# A nanobody against a Mucilaginibacter polysaccharide biosynthesis protein

The target is an M949_RS01915 family surface polysaccharide biosynthesis protein from Mucilaginibacter, or possibly one domain of it: MRYKFTILLFLALLSSQLSKAQTYVKEILHDKVPVAFTGKLIDAYEFKDAAGLHLYILTKTEETSKVSIFGFGYTQHNGVFVKDWEIRDFSDLGILLRYTYTKIIDIDKDGLLESIFVYQLDPDRGDGSTWKMMVHYKNVKYVFRVHVPELDEDEYSVKWDKSFETLPKSVRKYLIDYWNMVADKEDLKGRYVLTDKIK

The starting binder is a nanobody (VHH): QVQLVESGGGLVQAGGSLRLSCAASGFTLSSYIAYWYRQAPGKEREWVAAISSDSDIIRYADSVKGRFTISRDNAKNTVYLQMNSLKPEDTAVYYCNVIRLRPRGGPDNYWGQGTQVTVSA

Co-folded model of the target and the binder:
Amino acid sequence: MRYKFTILLFLALLSSQLSKAQTYVKEILHDKVPVAFTGKLIDAYEFKDAAGLHLYILTKTEETSKVSIFGFGYTQHNGVFVKDWEIRDFSDLGILLRYTYTKIIDIDKDGLLESIFVYQLDPDRGDGSTWKMMVHYKNVKYVFRVHVPELDEDEYSVKWDKSFETLPKSVRKYLIDYWNMVADKEDLKGRYVLTDKIK
Amino acid sequence: QVQLVESGGGLVQAGGSLRLSCAASGFTLSSYIAYWYRQAPGKEREWVAAISSDSDIIRYADSVKGRFTISRDNAKNTVYLQMNSLKPEDTAVYYCNVIRLRPRGGPDNYWGQGTQVTVSA
């Protein structure tokens, strides 16, 4: 009996040494979100990286004439979550969250995780719709926009905001490939693909 | 005045070892993530290693894993890179970089001037 207790204590100590912090991402349920938030919860993530423990929270509000979305990023300091950034957008005609394309990943393997969030403004509007891909890299926001017109002969656009050029090359390549995966899955026409030549 | 200064570079034969140091002044490293980068002639700067502020998370590029060790001493305000089993391919200028994420914006982000490492065949 004493020998068994000694072995269990030793294994417990070994287990605590082997459980040193690792990066992770996990989706969390509504009742496990440790901060107050505006709107209806769509997705929530807890993740750990070299900057500590984080939350990423996606919410939506629907009013009679207005749909709004919110994205909130938090980092924990001394047991308290502090908001680092937020995304807000709205439309009179609707927003479709493409939450299945949400991704939290270490793109450049530097120990800090990046987040990708995709949504669509005015998805059923007769004059076309707009896709947005929001990226946070080291807490800095980068936005990709695609306008898909109702008729193929009408004007379309595919744009990063100006700051895309400040991202590392490996990160830019990953984001190009990621959008092109989304475009392929959503049956967007070839002119909506992203190349390294798009400004 | 904020400054990072790398030291410990030099000329070494293949198979040898070097220890790089990165000393911070004008600010306290204890809340910063620390990185080593390197840039060989004619190549883009590449990431080498990362260490979190409390040393809980440590990452290495595949090309240096098992040979290089990043460490930090917050009391001395210094980050280290122990480089063992050096290869000619490790020849580069090595840069220290430290980052602290801040609310509502980009990070506090500082770079050193670099230290040359040359590995002869």

Numbering runs sequentially along each chain, rather than by an antibody scheme. Every structure here, and every gain, loss or unchanged result, is a computational estimate rather than a measurement.

The site consists largely of target loops. The binder's CDR1 and CDR2 meet the loop carrying target A50 and A51, while CDR1 and the framework cover another with K109, D110 and L112. CDR3 lies against target K138 and N139 and reaches a strand at V82 and D84. Each variant is compared with the working design, the best one so far. Swaps always refer to the binder.

## S31D, I33V, A34T and R100V

With these swaps, predicted affinity is much lower. No reliable pose emerges. Of the original residues, only I33 has steady contacts, with target A50, A51 and L112. The shorter valine may fill that space poorly, but the other swaps could disturb the binder's loops.

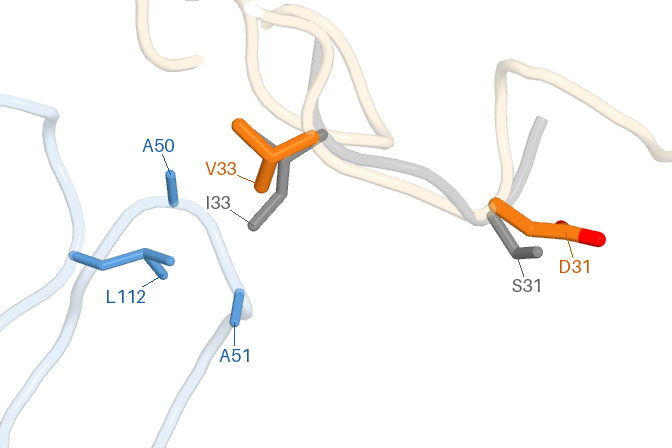
I33V and S31D are overlaid on the earlier pose near target A50, A51 and L112, with old side chains gray, new ones orange and target residues blue. In every panel, a dashed line is a polar contact in that particular model; a bond that most other predictions lack is treated as absent in the text.

## Y35F and I99L

This pair is predicted to improve binding and enters the working design. F35 in CDR1 keeps the tyrosine's contact with target D110 and adds L112, a plausible partner for a nonpolar ring. L99 in CDR3 rests on target K138 as isoleucine did, although binder L101 loses touch with that lysine. The gain cannot be divided between the swaps here.

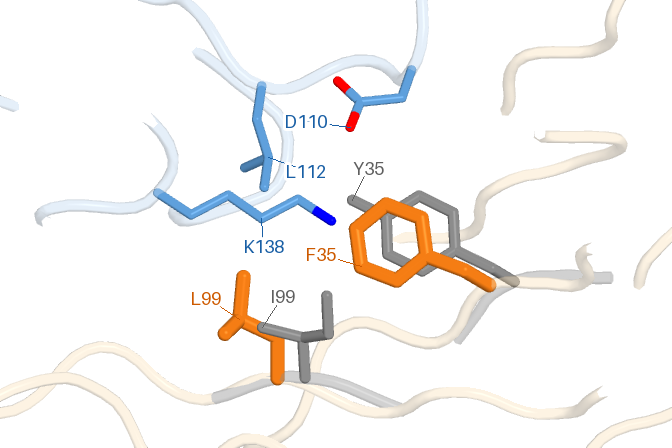
Y35F and I99L are shown with target D110, L112 and K138.

## F35I and L99D

The modelled interaction gets far weaker, with no dependable pose. Isoleucine removes the ring that lay against target D110 and L112. Aspartate might seem a match for target K138, but lysine also has a long hydrocarbon stem, which leucine may suit better. Either swap could be responsible.

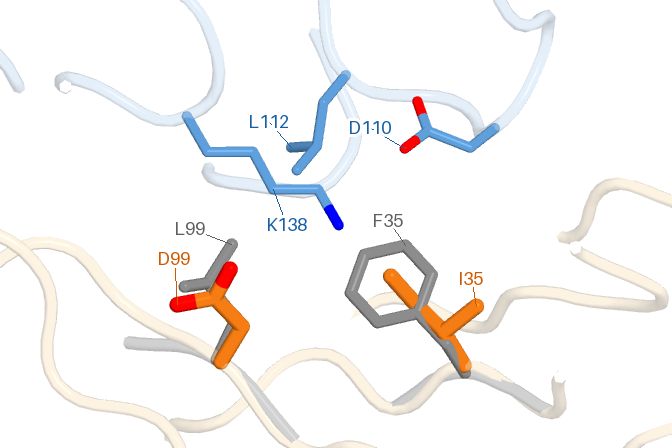
F35I and L99D are superimposed on the earlier pose beside target D110, L112 and K138.

## I33F, F35Y, L99N and R104T

This combination is predicted to be strongly deleterious. The complex cannot be placed with confidence. It undoes Y35F, adds bulk where I33 meets target A50 and A51, and puts a polar group in place of leucine beside target K138. R104 only grazed target K83 and D84. No single cause is isolated.

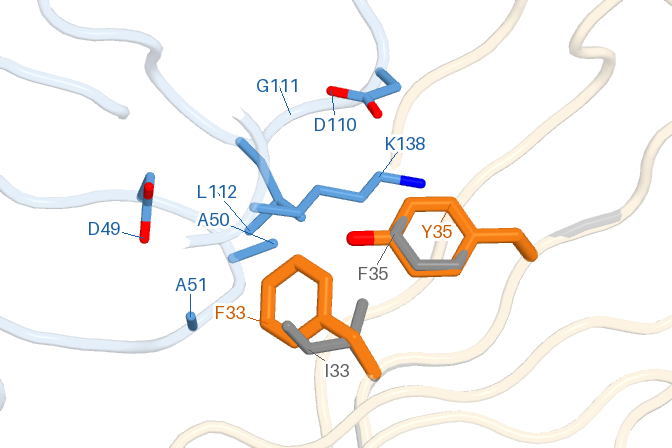
I33F and F35Y are laid over the earlier pose among target A50, A51, D110, L112 and K138.

## L101Y

Predicted affinity is much higher with this single CDR3 swap, which is carried forward. Leucine touched target A51 and N139; tyrosine keeps both and reaches H54 and K138 as well. Its long, flat side chain probably spans a surface that leucine only partly covers.

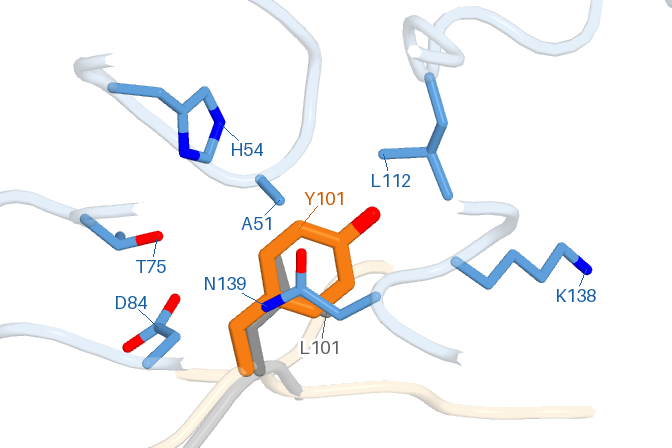
L101Y is shown with target A51, H54, K138 and N139.

## Y101P

Proline here is predicted to impair binding severely. No convincing pose remains. It lacks tyrosine's reach across target A51, H54, K138 and N139, and may also force an unsuitable bend in CDR3.

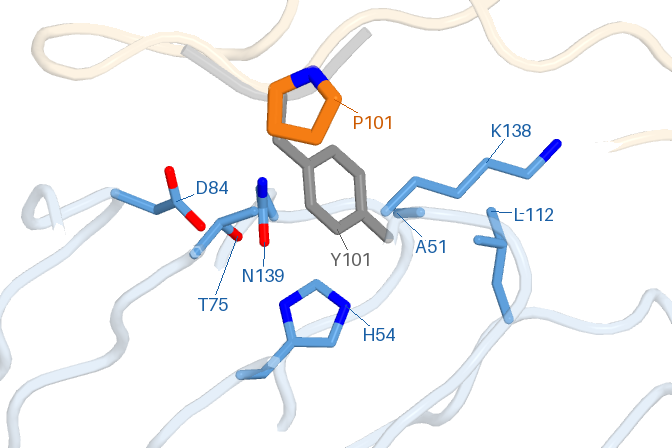
Y101P is shown near target A51, H54, K138 and N139.

## I33Y and Y101L

Together these make the modelled interaction much weaker, leaving the pose uncertain. Returning to L101 gives up the tyrosine's broader coverage. Yet leucine supported a pose in earlier designs, so crowding by Y33, where isoleucine met target A50 and L112, may add to the loss.

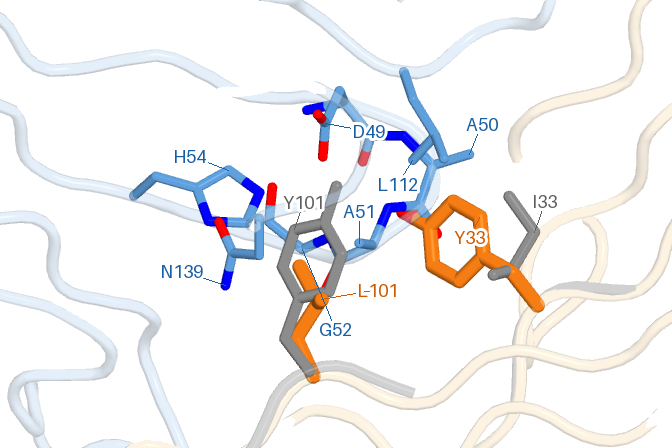
Y101L and I33Y are overlaid on the earlier pose near target A50, A51, H54, L112 and N139.

## I57V and Y101G

Predicted affinity is far lower for this pair, and no pose is well defined. Valine shortens a CDR2 side chain that touched target A21, D49 and A50. Glycine removes the side chain at 101 altogether, the likelier cause given the other results there.

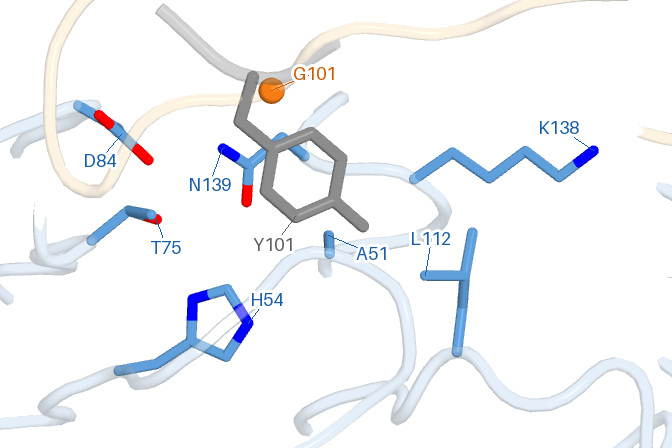
Y101G is placed on the earlier pose beside target A51, H54, K138 and N139.

## F35R and N97M

These swaps are predicted to be highly deleterious. The model settles on no trustworthy pose. Arginine could in principle pair with target D110, but it replaces a nonpolar ring beside L112 and brings positive charge near K138. N97 only brushed that lysine, and methionine's share in the loss is unknown.

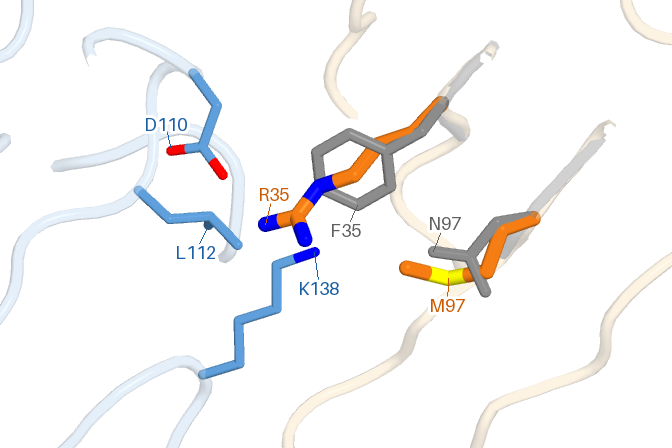
F35R and N97M are superimposed on the earlier pose near target D110, L112 and K138.

## A50S and I57P

The modelled interaction gets much weaker with these CDR2 swaps. Binder S50 gains a hydrogen bond to the backbone of target D110, which alanine scarcely touched. P57, however, gives up isoleucine's contacts with target A21, D49 and A50 and merely skims K20. Binder R59 also leaves target D110. The lost packing appears to outweigh the new bond.

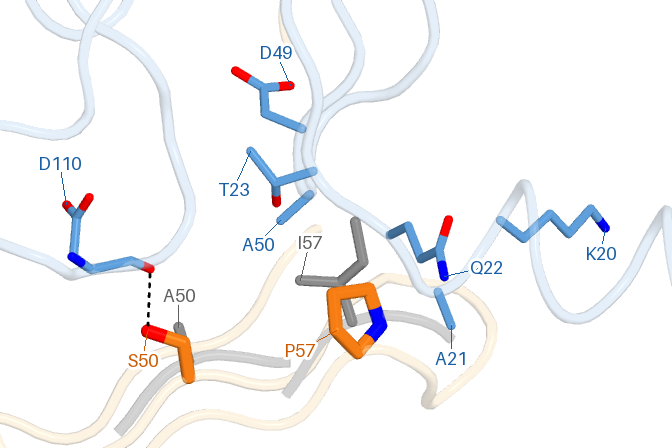
I57P and A50S are shown with target K20, A21, D49, A50 and D110.

## I33T, A34G, A50S and G106L

This set is predicted to be beneficial, and all of it joins the working design. T33 loses isoleucine's contact with target L112 but stays against target A50 and hydrogen-bonds to its backbone. Binder S50 again bonds to the backbone of target D110. G34 has no steady contact, and L106 only grazes target V140.

Elsewhere, binder G105 gains a backbone hydrogen bond with target D84, and binder I57 meets target T23. Contacts of binder F35 with target D110 and binder D56 with target A21 disappear. Small hydroxyl side chains seem to suit the exposed loop backbone, though no swap can be credited alone.

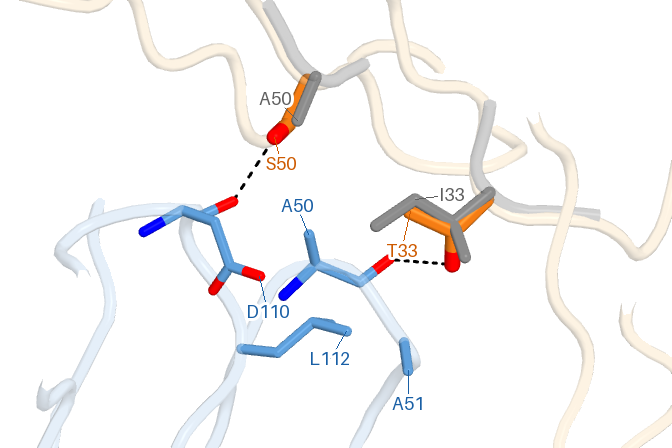
I33T and A50S are shown with target A50, A51, D110 and L112.

## F35Y

Restoring tyrosine is predicted to impair binding greatly. Y35 keeps the contact with target L112 and adds D110, while binder E44 gains a salt bridge to target R172, so the contacts do not explain the loss. The hydroxyl may be costly to bury, a reading that also fits the earlier gain when Y35F came with I99L.

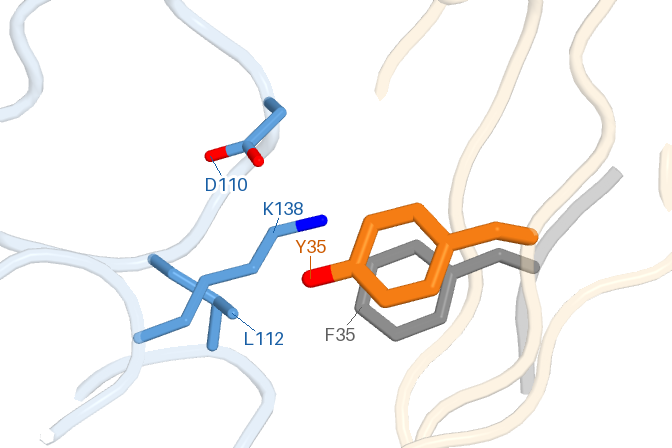
F35Y is shown beside target D110, L112 and K138.

## P103E

With glutamate here, predicted affinity is much lower. No credible pose is found. Proline rested on target H77 and V82, and its ring may also shape CDR3 for backbone pairing with the target strand. Glutamate is flexible and would bring negative charge near target D84.

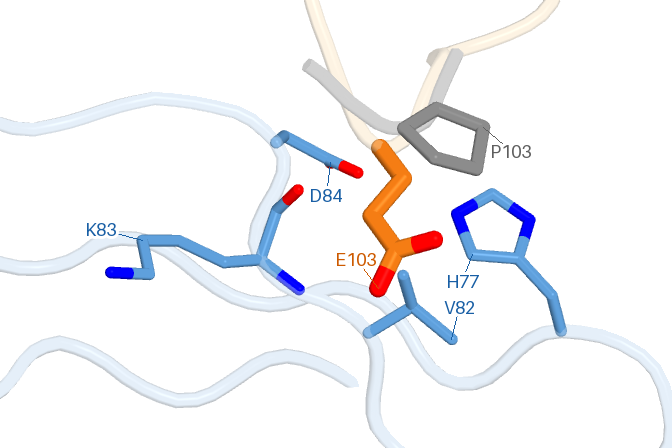
P103E is overlaid on the earlier pose near target H77, V82, K83 and D84.

## D56L

This swap makes the modelled interaction far weaker, and the pose becomes unreliable. D56 in CDR2 formed a salt bridge with target K48. Leucine is similar in size but cannot pair with that charge, which probably accounts for the loss.

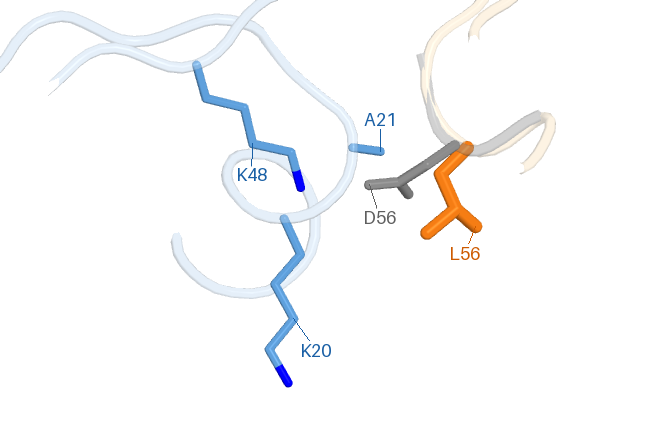
D56L is laid over the earlier pose beside target K20, A21 and K48.

## F35L and L99W

The pair is predicted to be strongly deleterious. W99 spreads beyond target K138 to A51, L112 and N139, while L35 retains only a faint touch on target L112, where phenylalanine was packed. Binder Y101 trades target K138 for T75 and D84, binder P103 leaves target H77, and binder G105 loses its backbone bond to D84. Tryptophan may gain its contacts by displacing the rest of CDR3, though the missing ring at 35 could also matter.

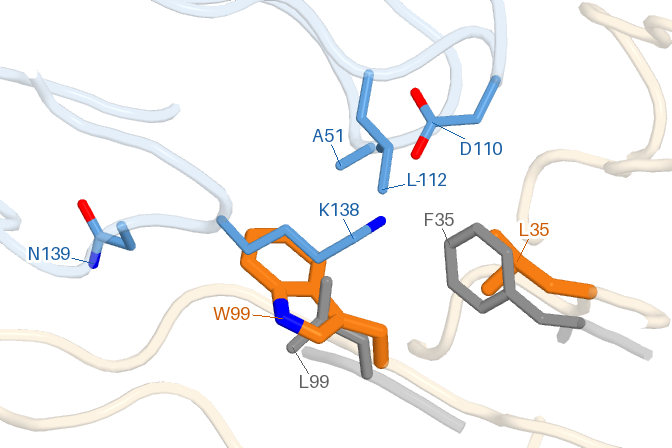
L99W and F35L are shown with target A51, D110, L112, K138 and N139.

## R102H

This swap is predicted to be neutral, and the working design keeps arginine. R102 only brushed target H77 and D84, and histidine brushes D84 alone. Binder D56 regains contact with target A21. The side chain at 102 appears to be peripheral.

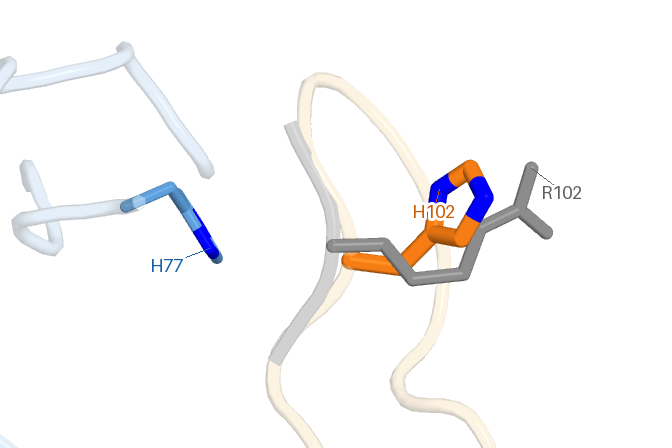
R102H is shown near target H77.

## Y101H

Histidine at 101 is predicted to impair binding severely, and no secure pose results. Although aromatic, it is shorter and more polar than tyrosine, and probably covers target A51, H54, K138 and N139 less well. A ring alone seems insufficient.

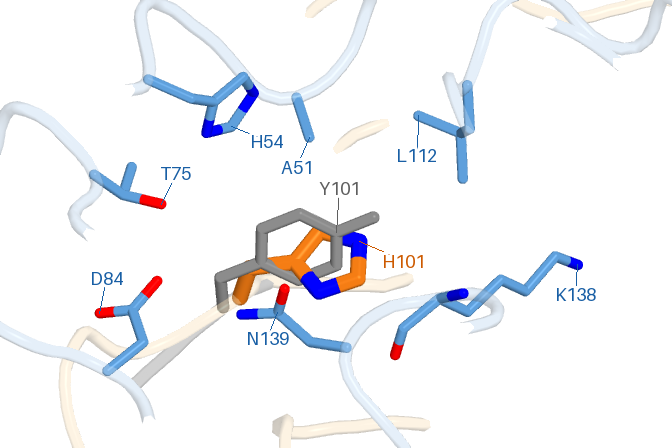
Y101H is placed on the earlier pose near target A51, H54, K138 and N139.

## The resulting design

The best design carries I33T, A34G, Y35F, A50S, I99L, L101Y and G106L. Its predicted affinity is much higher than that of the starting nanobody, and its interface is modelled with confidence.

Its sequence is: QVQLVESGGGLVQAGGSLRLSCAASGFTLSSYTGFWYRQAPGKEREWVASISSDSDIIRYADSVKGRFTISRDNAKNTVYLQMNSLKPEDTAVYYCNVLRYRPRGLPDNYWGQGTQVTVSA

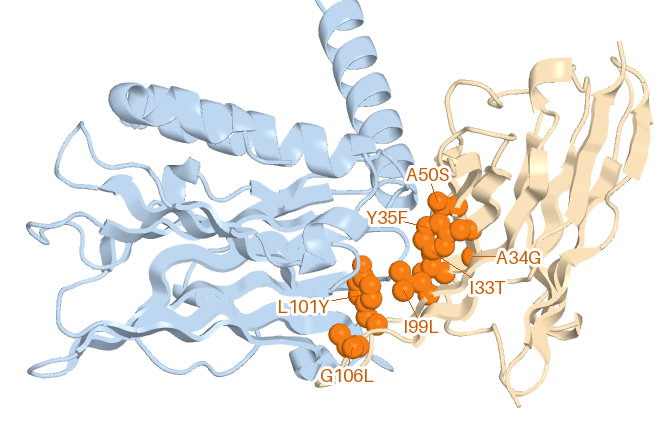
The whole final complex is shown with the target pale blue, the binder pale orange and side chains that differ from the start as orange spheres.

## What this target wants from a binder

Single swaps give the clearest guidance. The predictions favor tyrosine at binder 101, spanning target A51, H54, K138 and N139, and phenylalanine over tyrosine at 35, against target L112. They also favor aspartate at 56, paired with target K48, and proline at 103, on target H77 and V82 beside the backbone bonds from binder R104 and G105 to the target strand.

Grouped swaps give more tentative support to leucine at 99 against target K138, isoleucine at 57 against the target's K48–A50 stretch, and small hydroxyl residues at binder 33 and 50 that bond to the backbone of target A50 and D110. Position 102 tolerates histidine.

The predictions disfavor smaller residues at 101, leucine at 56 and glutamate at 103. With less certainty, they argue against aromatic bulk at 33, nonaromatic residues at 35, proline at 57, and polar or oversized residues at 99. Added contacts bring no predicted benefit in several variants, particularly where established packing is lost.